The target is a TIGR01244 family phosphatase from Pseudomonadota.

Target sequence: MKIVEVTSRVAVSEQVGLADVPAIAAAGFKVLINNRPDGEAPGQPTSAEFAAAAAENGLKYVYYPVNGMNFPGPDLPALAAAFDNAEGPVLAFCRSGTRSINLWLATRSAEDMPVALRRARSLGYDLSFIGQR

Starting nanobody, numbered sequentially along the chain: QVQLQESGGGLVQAGGSLRLSCAVSGSDAYILHMGWYRQAPGKQREFVASIILKEFTRYRDSVKGRFTISRDNAKNTVYLQMNSLKPEDTAVYYCNAILNLNLGRGGLQQYWGQGTQVTVSS

This is the structural model for those sequences.
């Protein structure tokens, strides 16, 4: 799976496997954010399965599902806290990482937005979810 | 096969310094995490320091300010600079790495080195 460093404390990735959860915790990630709604693809692990695997490994799990119909989701302040107030690095995933990096951008302050946008653009992601190019 | 090779261990007087190295070979896979653990005789293996992604570092409290972890991504090598060594730092030091092998689901794999002895005499 593709894992991309966004900042020194935030990475985004493609769909994570349940078997990856122990290694994600062992690597030092403190929060796993799932931005992919359950049921998008055959064989996709459920949020409940990720929650159980994360709990077994001492990893905080956040389910914040979005698609084109509900972006940027119902509670941006809570999502910002999950990104910013973690005790260590945060990994957020969806199908390709695109929704996850757009959500991270949506949680940036106006002061931080110019730098955050330059970073996301340099990584080559489609930023249309937040209305950028 | 993926191999982790530690070097730089040895005997040193208290207050001295050592620099450990660990090179990862046998794969071009992205290295998500590199770190150091240690085990003294009769004790459980304990975390020392790690670097995740490119630059996020973590340290065991008892080594903060004395040990510095760094990595050279071009060489797939992690270093542990150990300064102000104490007799209680005496242990076998193990390198650990987590690689993304891009095998789809379950592509993250953890590897351990064979260990290098560090002995700090009083």
């Amino acid at each position: 799976m593709k894992i991309v460093e966004v900042t020194s404390r935030v990475a985004v990735s493609e769909q994570v496997g349940l078997a990856d959860v122990p290694a994600i915790a062992a690597a030092g990630f403190k929060v796993l954010i799932n931005n992919r709604p359950d049921g998008e693809a055959p064989g996709q692990p459920t949020s409940a399965e990720f929650a159980a695997a994360a709990a077994e490994n001492g990893l905080k799990y956040v389910y914040y599902p979005v698609n084109g119909m509900n972006f940027p989701g119902p509670d941006l302040p809570a999502l910002a806290a999950a990104f910013d107030n973690a005790e260590g690095p945060v990994l957020a995933f969806c199908r390709s990482g695109t929704r996850s990096i757009n959500l991270w951008l949506a949680t940036r302050s106006a002061e931080d937005m110019p730098v955050a946008l330059r970073r996301a653009r340099s990584l080559g992601y489609d930023l249309s979810f937040i209305g950028q190019r | 096969q993926v191999q982790l090779q530690e070097s730089g261990g040895g005997l040193v007087q208290a207050g001295g310094s050592l620099r450990l190295s660990c090179a990862v070979s046998g794969s071009d896979a992205y290295i998500l995490h590199m770190g150091w653990y240690r085990q003294a005789p009769g004790k459980q293996r304990e975390f020392v320091a790690s670097i995740i992604l490119k630059e996020f570092t973590r340290y065991r409290d008892s080594v903060k300010g004395r040990f510095t972890i760094s990595r050279d991504n071009a060489k797939n090598t992690v270093y542990l600079q150990m300064n102000s060594l104490k007799p209680e730092d005496t242990a076998v030091y193990y390198c650990n790495a987590i690689l993304n092998l891009n095998l789809g689901r379950g592509g993250l794999q953890q590897y351990w080195g064979q260990g290098t002895q560090v002995t700090v005499s009083s």

Every structure and binding effect described here is a computed prediction, and none has been measured.

The first variant changes E to K at position 55 and I to L at position 98, and predicted affinity falls. In the starting nanobody, E55 of CDR2 rests against the target's S8, while I98 of CDR3 covers A23, A26 and A27 on a target helix. The variant cannot be placed reliably, so neither the charge reversal nor the altered branching can be singled out.

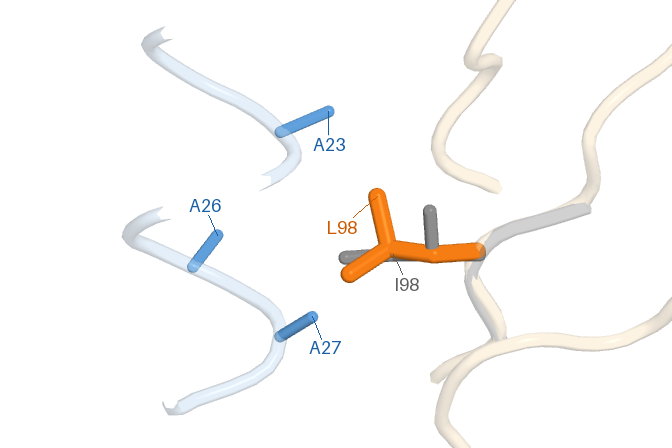
I to L at position 98, overlaid on the parent's pose near A23, A26 and A27, with the old side chain gray, the new one orange and target residues blue. In every panel, a dashed line is a polar contact in that particular model; only those that persist from model to model count as bonds in the text.

Combining E to G at position 55, R to S at position 58 and G to N at position 106 is predicted to impair binding. This removes the side chain touching the target's S8, takes a positive charge away from its K30, and enlarges a glycine that grazes its D20. Any relief of charge repulsion apparently fails to compensate, though the new binding geometry is uncertain.

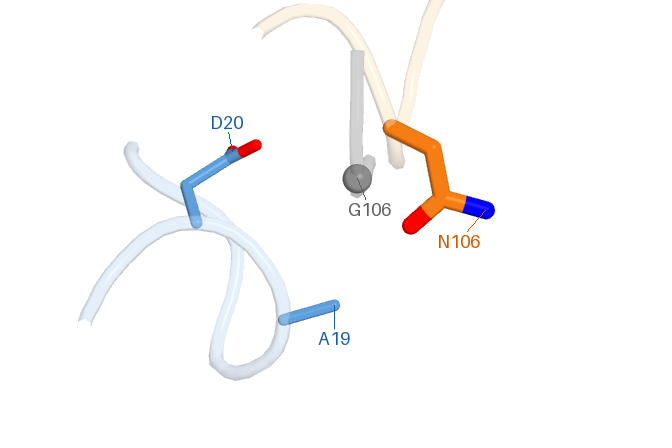
G to N at position 106, beside target residues A19 and D20.

With G to V at position 107, the modelled interaction gets weaker. The parent's glycine only brushes the target's D20, and the variant has no dependable pose. A branched side chain may crowd this stretch of CDR3 or restrict its backbone.

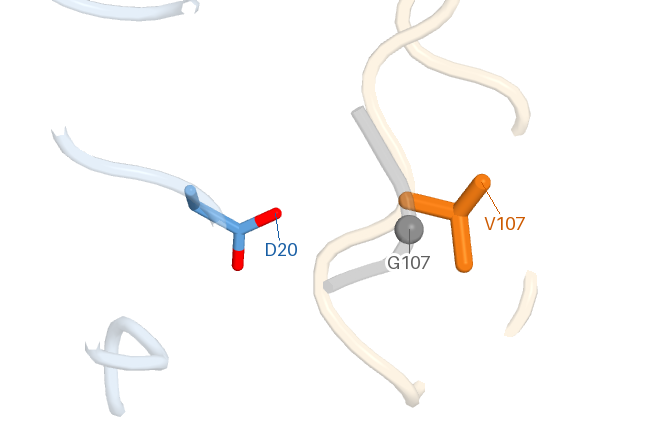
G to V at position 107, beside target residue D20.

Changing Y to R at position 30, in CDR1, brings a predicted gain. The tyrosine makes no consistent contact, whereas the arginine just reaches the target's I3. Elsewhere, the binder's L108 picks up the target's I24, and the binder's K54 comes near the like-charged target R119. The benefit may lie in a small resettling of the interface. This variant becomes the parent.

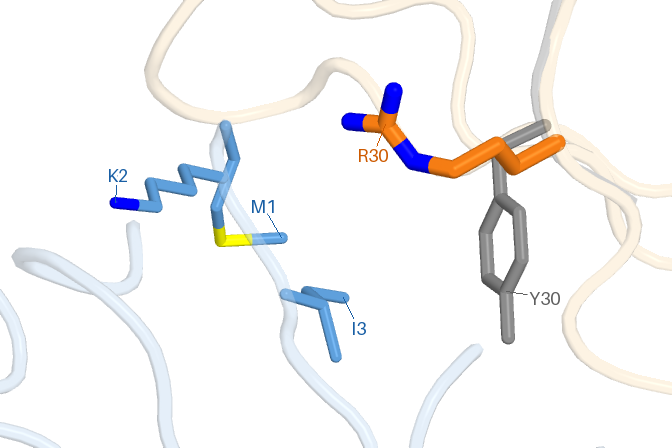
Y to R at position 30, with target residues M1, K2 and I3.

F to Y at position 56 is predicted to be advantageous. The ring still lies against the target's R9, G88 and P89, and it now hydrogen bonds to R9, as one might expect from adding a hydroxyl beside an arginine. The binder's K54 also leaves the vicinity of the target's R119. The tyrosine is carried forward.

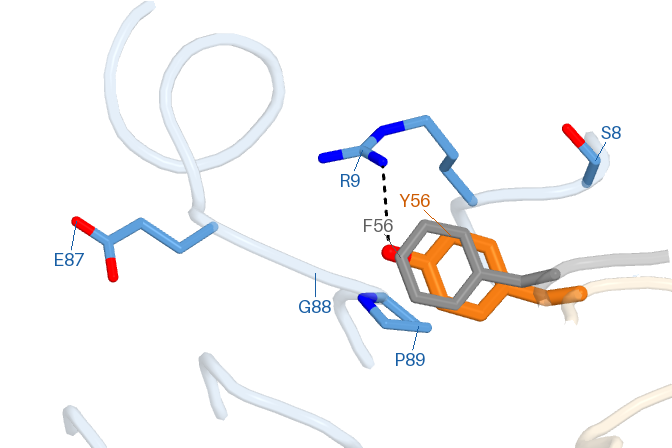
F to Y at position 56, with target residues R9, G88 and P89.

N to D at position 100 produces a large predicted loss. The parent's asparagine hydrogen bonds to the backbone of the target's M1. Aspartate has nearly the same shape but is charged and cannot donate a hydrogen bond, which may be the problem, although no trustworthy pose is available to show it.

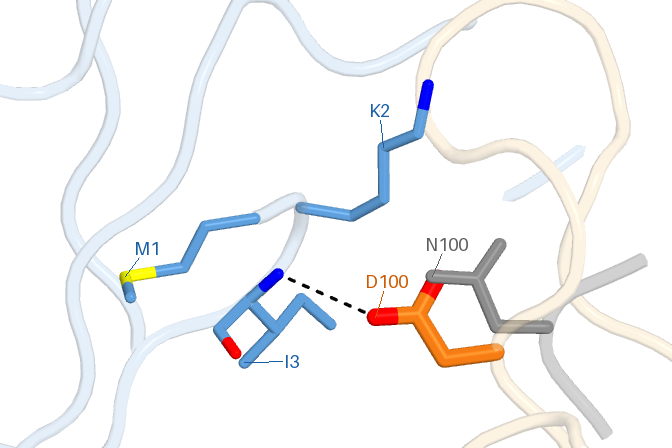
N to D at position 100, with target residues M1, K2 and I3.

Predicted affinity falls with Y to L at position 56. Leucine touches the target's E5, S8, R9 and P89 but cannot make the hydrogen bond to R9. Its neighbors shift too: the binder's E55 and R58 gain contacts, while its L32 and L53 come off the target's F29 and its R30 loses a hydrogen bond to the target's I3 backbone. Tyrosine seems to help seat the surrounding loops, and it stays.

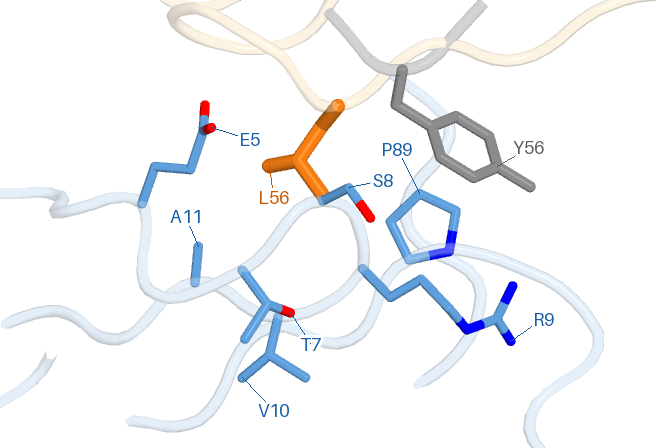
Y to L at position 56, with target residues E5, S8, R9 and P89.

The next variant pairs L to M at position 53 with R to E at position 105, and the modelled interaction gets stronger. Methionine keeps leucine's contacts with the target's E5 and F29. Glutamate gives up arginine's hydrogen bond to the target's G43 backbone but lies along V16 as well as Q15 and G17. The bond from the binder's R30 to the target's I3 is lost here too, so it appears dispensable. Both mutations are kept, with their separate contributions unknown.

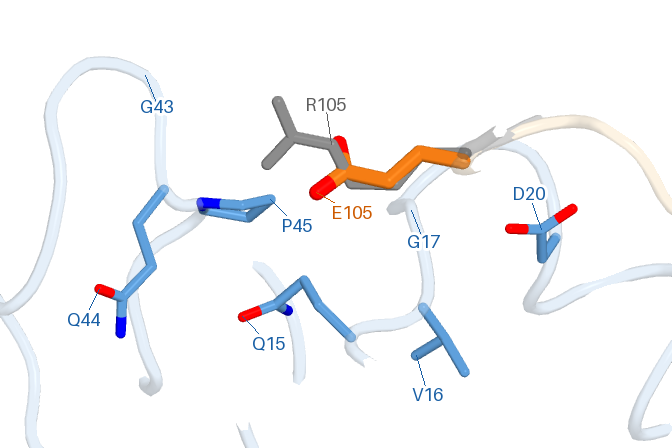
R to E at position 105, with target residues Q15, V16, G17 and G43.

L to F at position 32 is predicted to be damaging. The larger ring retains the target's A27 and F29 and adds I3, but the binder's I52 loses touch with the target's G28. Extra bulk in CDR1 may disturb CDR2 where the two share a hydrophobic patch.

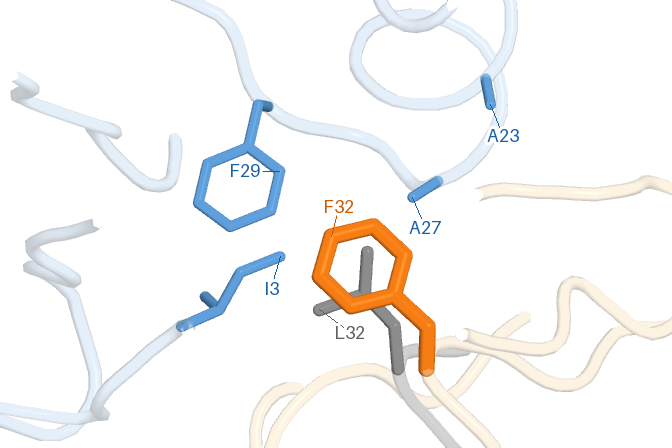
L to F at position 32, with target residues I3, A27 and F29.

Three CDR3 mutations come together, I to M at position 98, N to D at position 102 and L to W at position 108, and predicted affinity falls sharply. In the parent, I98 covers the target's helical alanines and N102 grazes its M1. The binder's L108 nestles among the target's M1, I3, D20, A23 and I24, with a backbone hydrogen bond to D20. Tryptophan could well be too large there, but the pose is unresolved and the mutation is not tested alone.

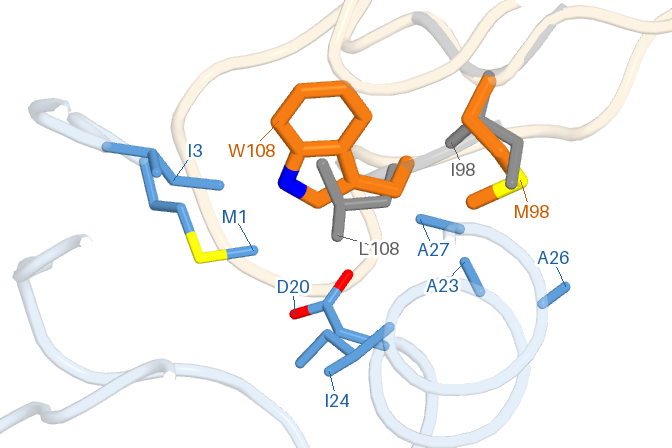
L to W at position 108 and I to M at position 98, overlaid on the parent's pose near target residues M1, I3, D20, A23, I24, A26 and A27.

G to S at position 107 is predicted to improve binding. The backbone hydrogen bond that this position now makes to the target's D20 persists, and serine adds another to the backbone of the target's M1. Given the earlier valine result, the site seems to accept a small polar group more readily than a branched hydrophobic one. Serine joins the parent.

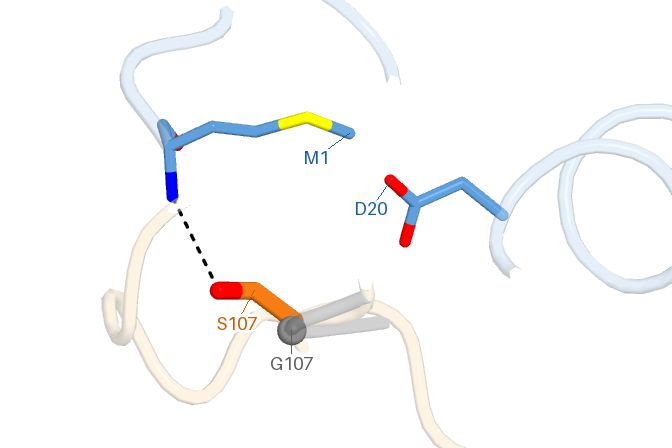
G to S at position 107, with target residues M1 and D20.

With E to P at position 55, Y to F at position 56 and R to K at position 58, the modelled interaction gets much weaker. Proline loses the target's S8, phenylalanine loses its R9, and lysine leaves a positive charge beside its K30. The backbone hydrogen bond from the binder's K54 to the target's E5 also goes, along with some CDR3 packing. Proline may distort CDR2, compounding the loss of a hydroxyl that helped earlier.

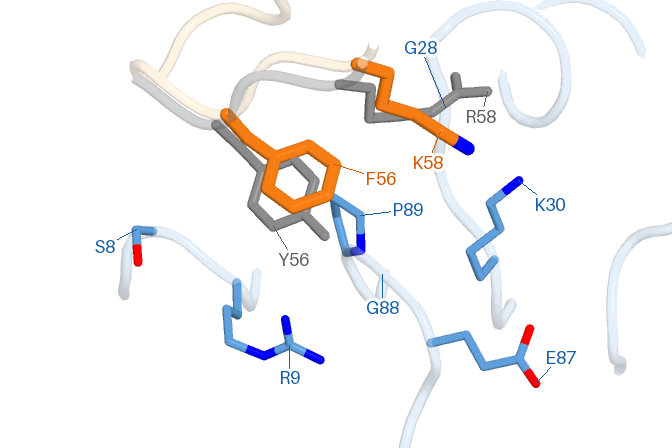
Y to F at position 56 and R to K at position 58, with target residues R9, K30, G88 and P89.

Predicted affinity rises with I to L at position 52, and the leucine is retained. Both isomers sit against the target's A27, G28, F29 and P89, and the only other difference is that the binder's E55 leaves the target's S8. The contacts do not explain the gain.

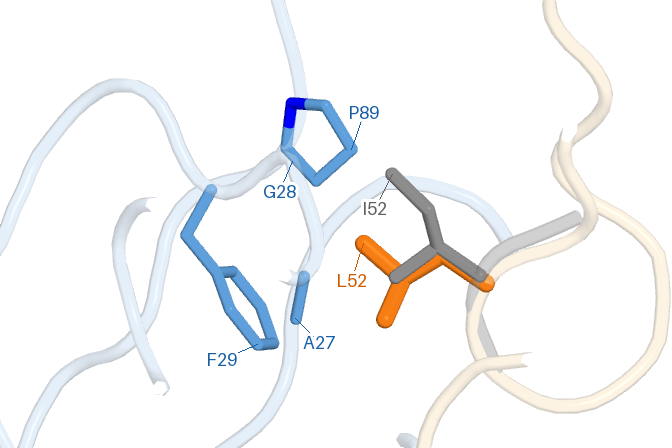
I to L at position 52, with target residues A27, G28, F29 and P89.

H to S at position 33, I to V at position 98 and N to G at position 102 together give a predicted gain. Serine still meets the target's A27, and valine its A26 and A27. However, the binder's V98 and L108 no longer reach the target's A23, and glycine lacks the hydrogen bond that asparagine makes to the target's M1 backbone in this parent. Smaller side chains may let the loops settle with less strain. All three go forward, though none can be credited individually.

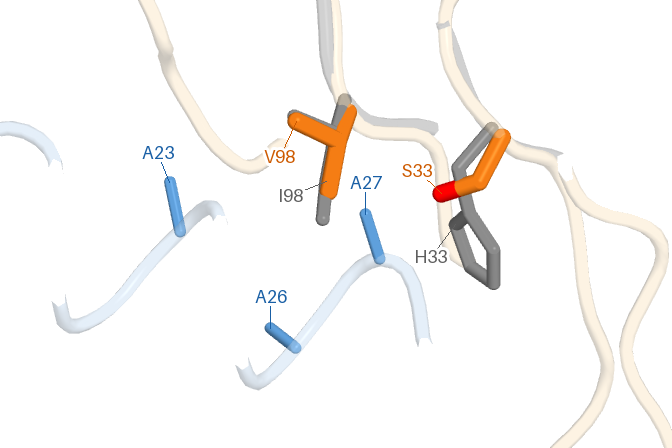
I to V at position 98 and H to S at position 33, with target residues A23, A26 and A27.

S to D at position 33 with L to A at position 103 is predicted to be severely damaging. These positions keep their respective contacts with the target's A27 and, faintly, M1. CDR3 even gains backbone hydrogen bonds to the target's M1 and E14, while the binder's L52 loses the target's G28. Placing a carboxylate against alanine is a plausible cost, but trimming the leucine could also matter.

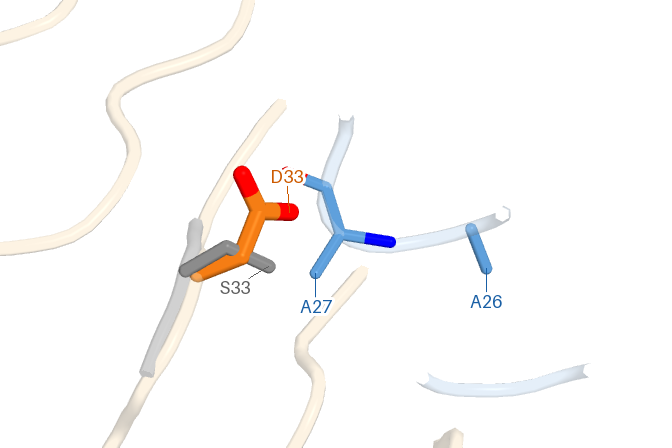
S to D at position 33, with target residues A26 and A27.

The reversion of L to I at position 52 is predicted to be tolerated, with essentially no change. The same four target residues are contacted, and the binder's M53 and Y56 gain a little packing nearby. Leucine remains in the parent, but its earlier advantage seems to depend on context.

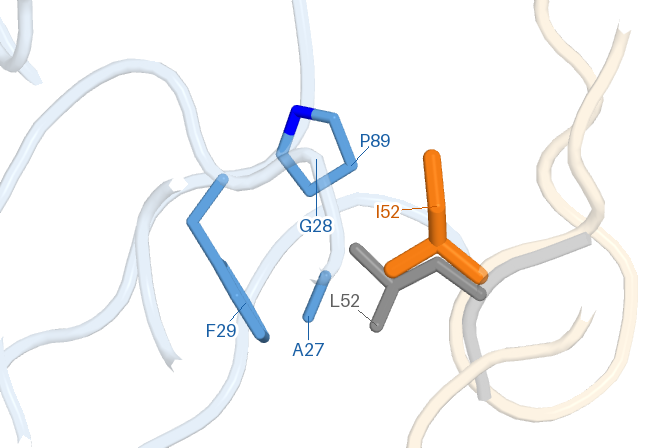
L to I at position 52, with target residues A27, G28, F29 and P89.

For N to Y at position 100, the result is a predicted loss. Tyrosine lies against the target's I3 and hydrogen bonds to its backbone, and the binder's L108 regains the target's A23, but asparagine's bond to the target's M1 is gone. Together with the aspartate result, this suggests that a short, neutral amide suits the site.

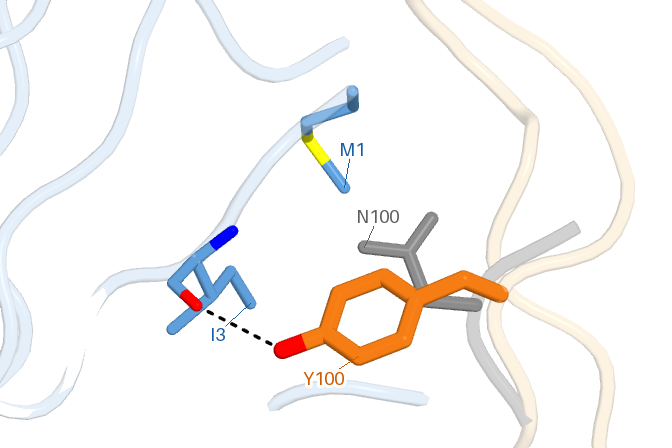
N to Y at position 100, with target residues M1 and I3.

Changing L to V at position 52 and Y to H at position 56 is predicted to impair binding. Valine reaches the same target residues as leucine. Histidine keeps the contact with the target's P89 and the hydrogen bond to its R9, but no longer packs against that arginine, which the binder's M53 now touches. The hydrogen bond alone may be insufficient, or valine may fill its site less well.

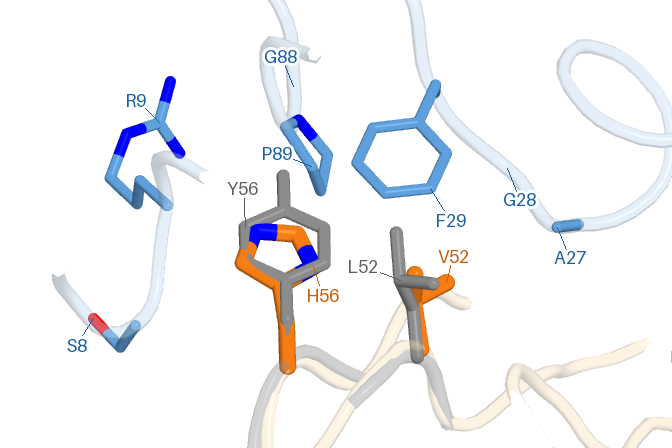
L to V at position 52 and Y to H at position 56, with target residues R9, A27, G28, F29 and P89.

The best design is therefore the standing parent, whose predicted binding is far better than that of the starting nanobody. Its new residues are R30, S33, L52, M53, Y56, V98, G102, E105 and S107, and its interface is modelled with confidence.

Final sequence: QVQLQESGGGLVQAGGSLRLSCAVSGSDARILSMGWYRQAPGKQREFVASILMKEYTRYRDSVKGRFTISRDNAKNTVYLQMNSLKPEDTAVYYCNAVLNLGLGEGSLQQYWGQGTQVTVSS

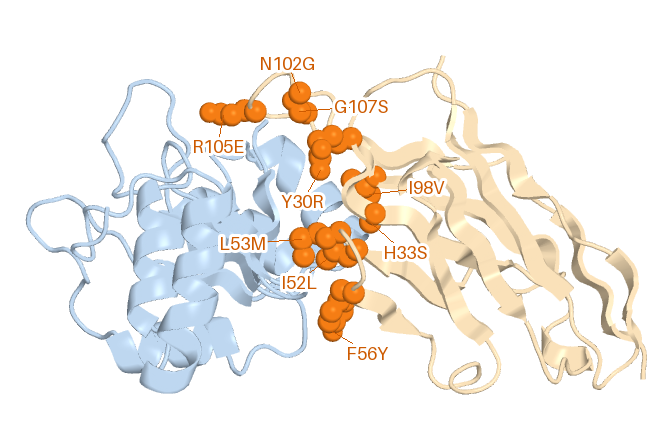
The whole final complex, with the target pale blue, the binder pale orange and side chains that differ from the start as orange spheres.

Against this target, the predictions favor moderately sized hydrophobic side chains over the patch from A26 to F29, supplied by the binder's L32, L52, M53 and V98, with a small, neutral S33 alongside. Isoleucine serves about equally at position 52 in the final context. At the edge of that patch, binder position 56 does best as tyrosine, which both packs against and hydrogen bonds to the target's R9, while the backbone of the binder's K54 holds the target's E5.

In CDR3, the predictions favor asparagine at 100 for the target's M1 backbone, serine at 107, and leucine at 108 among the target's M1, I3 and I24. The binder's backbone from 106 to 108 bonds to the target's D20, and its E105 lies along the target's Q15 to G17. The single mutations argue against phenylalanine at 32, leucine at 56, aspartate or tyrosine at 100, and valine at 107. Aspartate at 33, proline at 55 and tryptophan at 108 also call for caution, although their large predicted losses come only in combination with other mutations.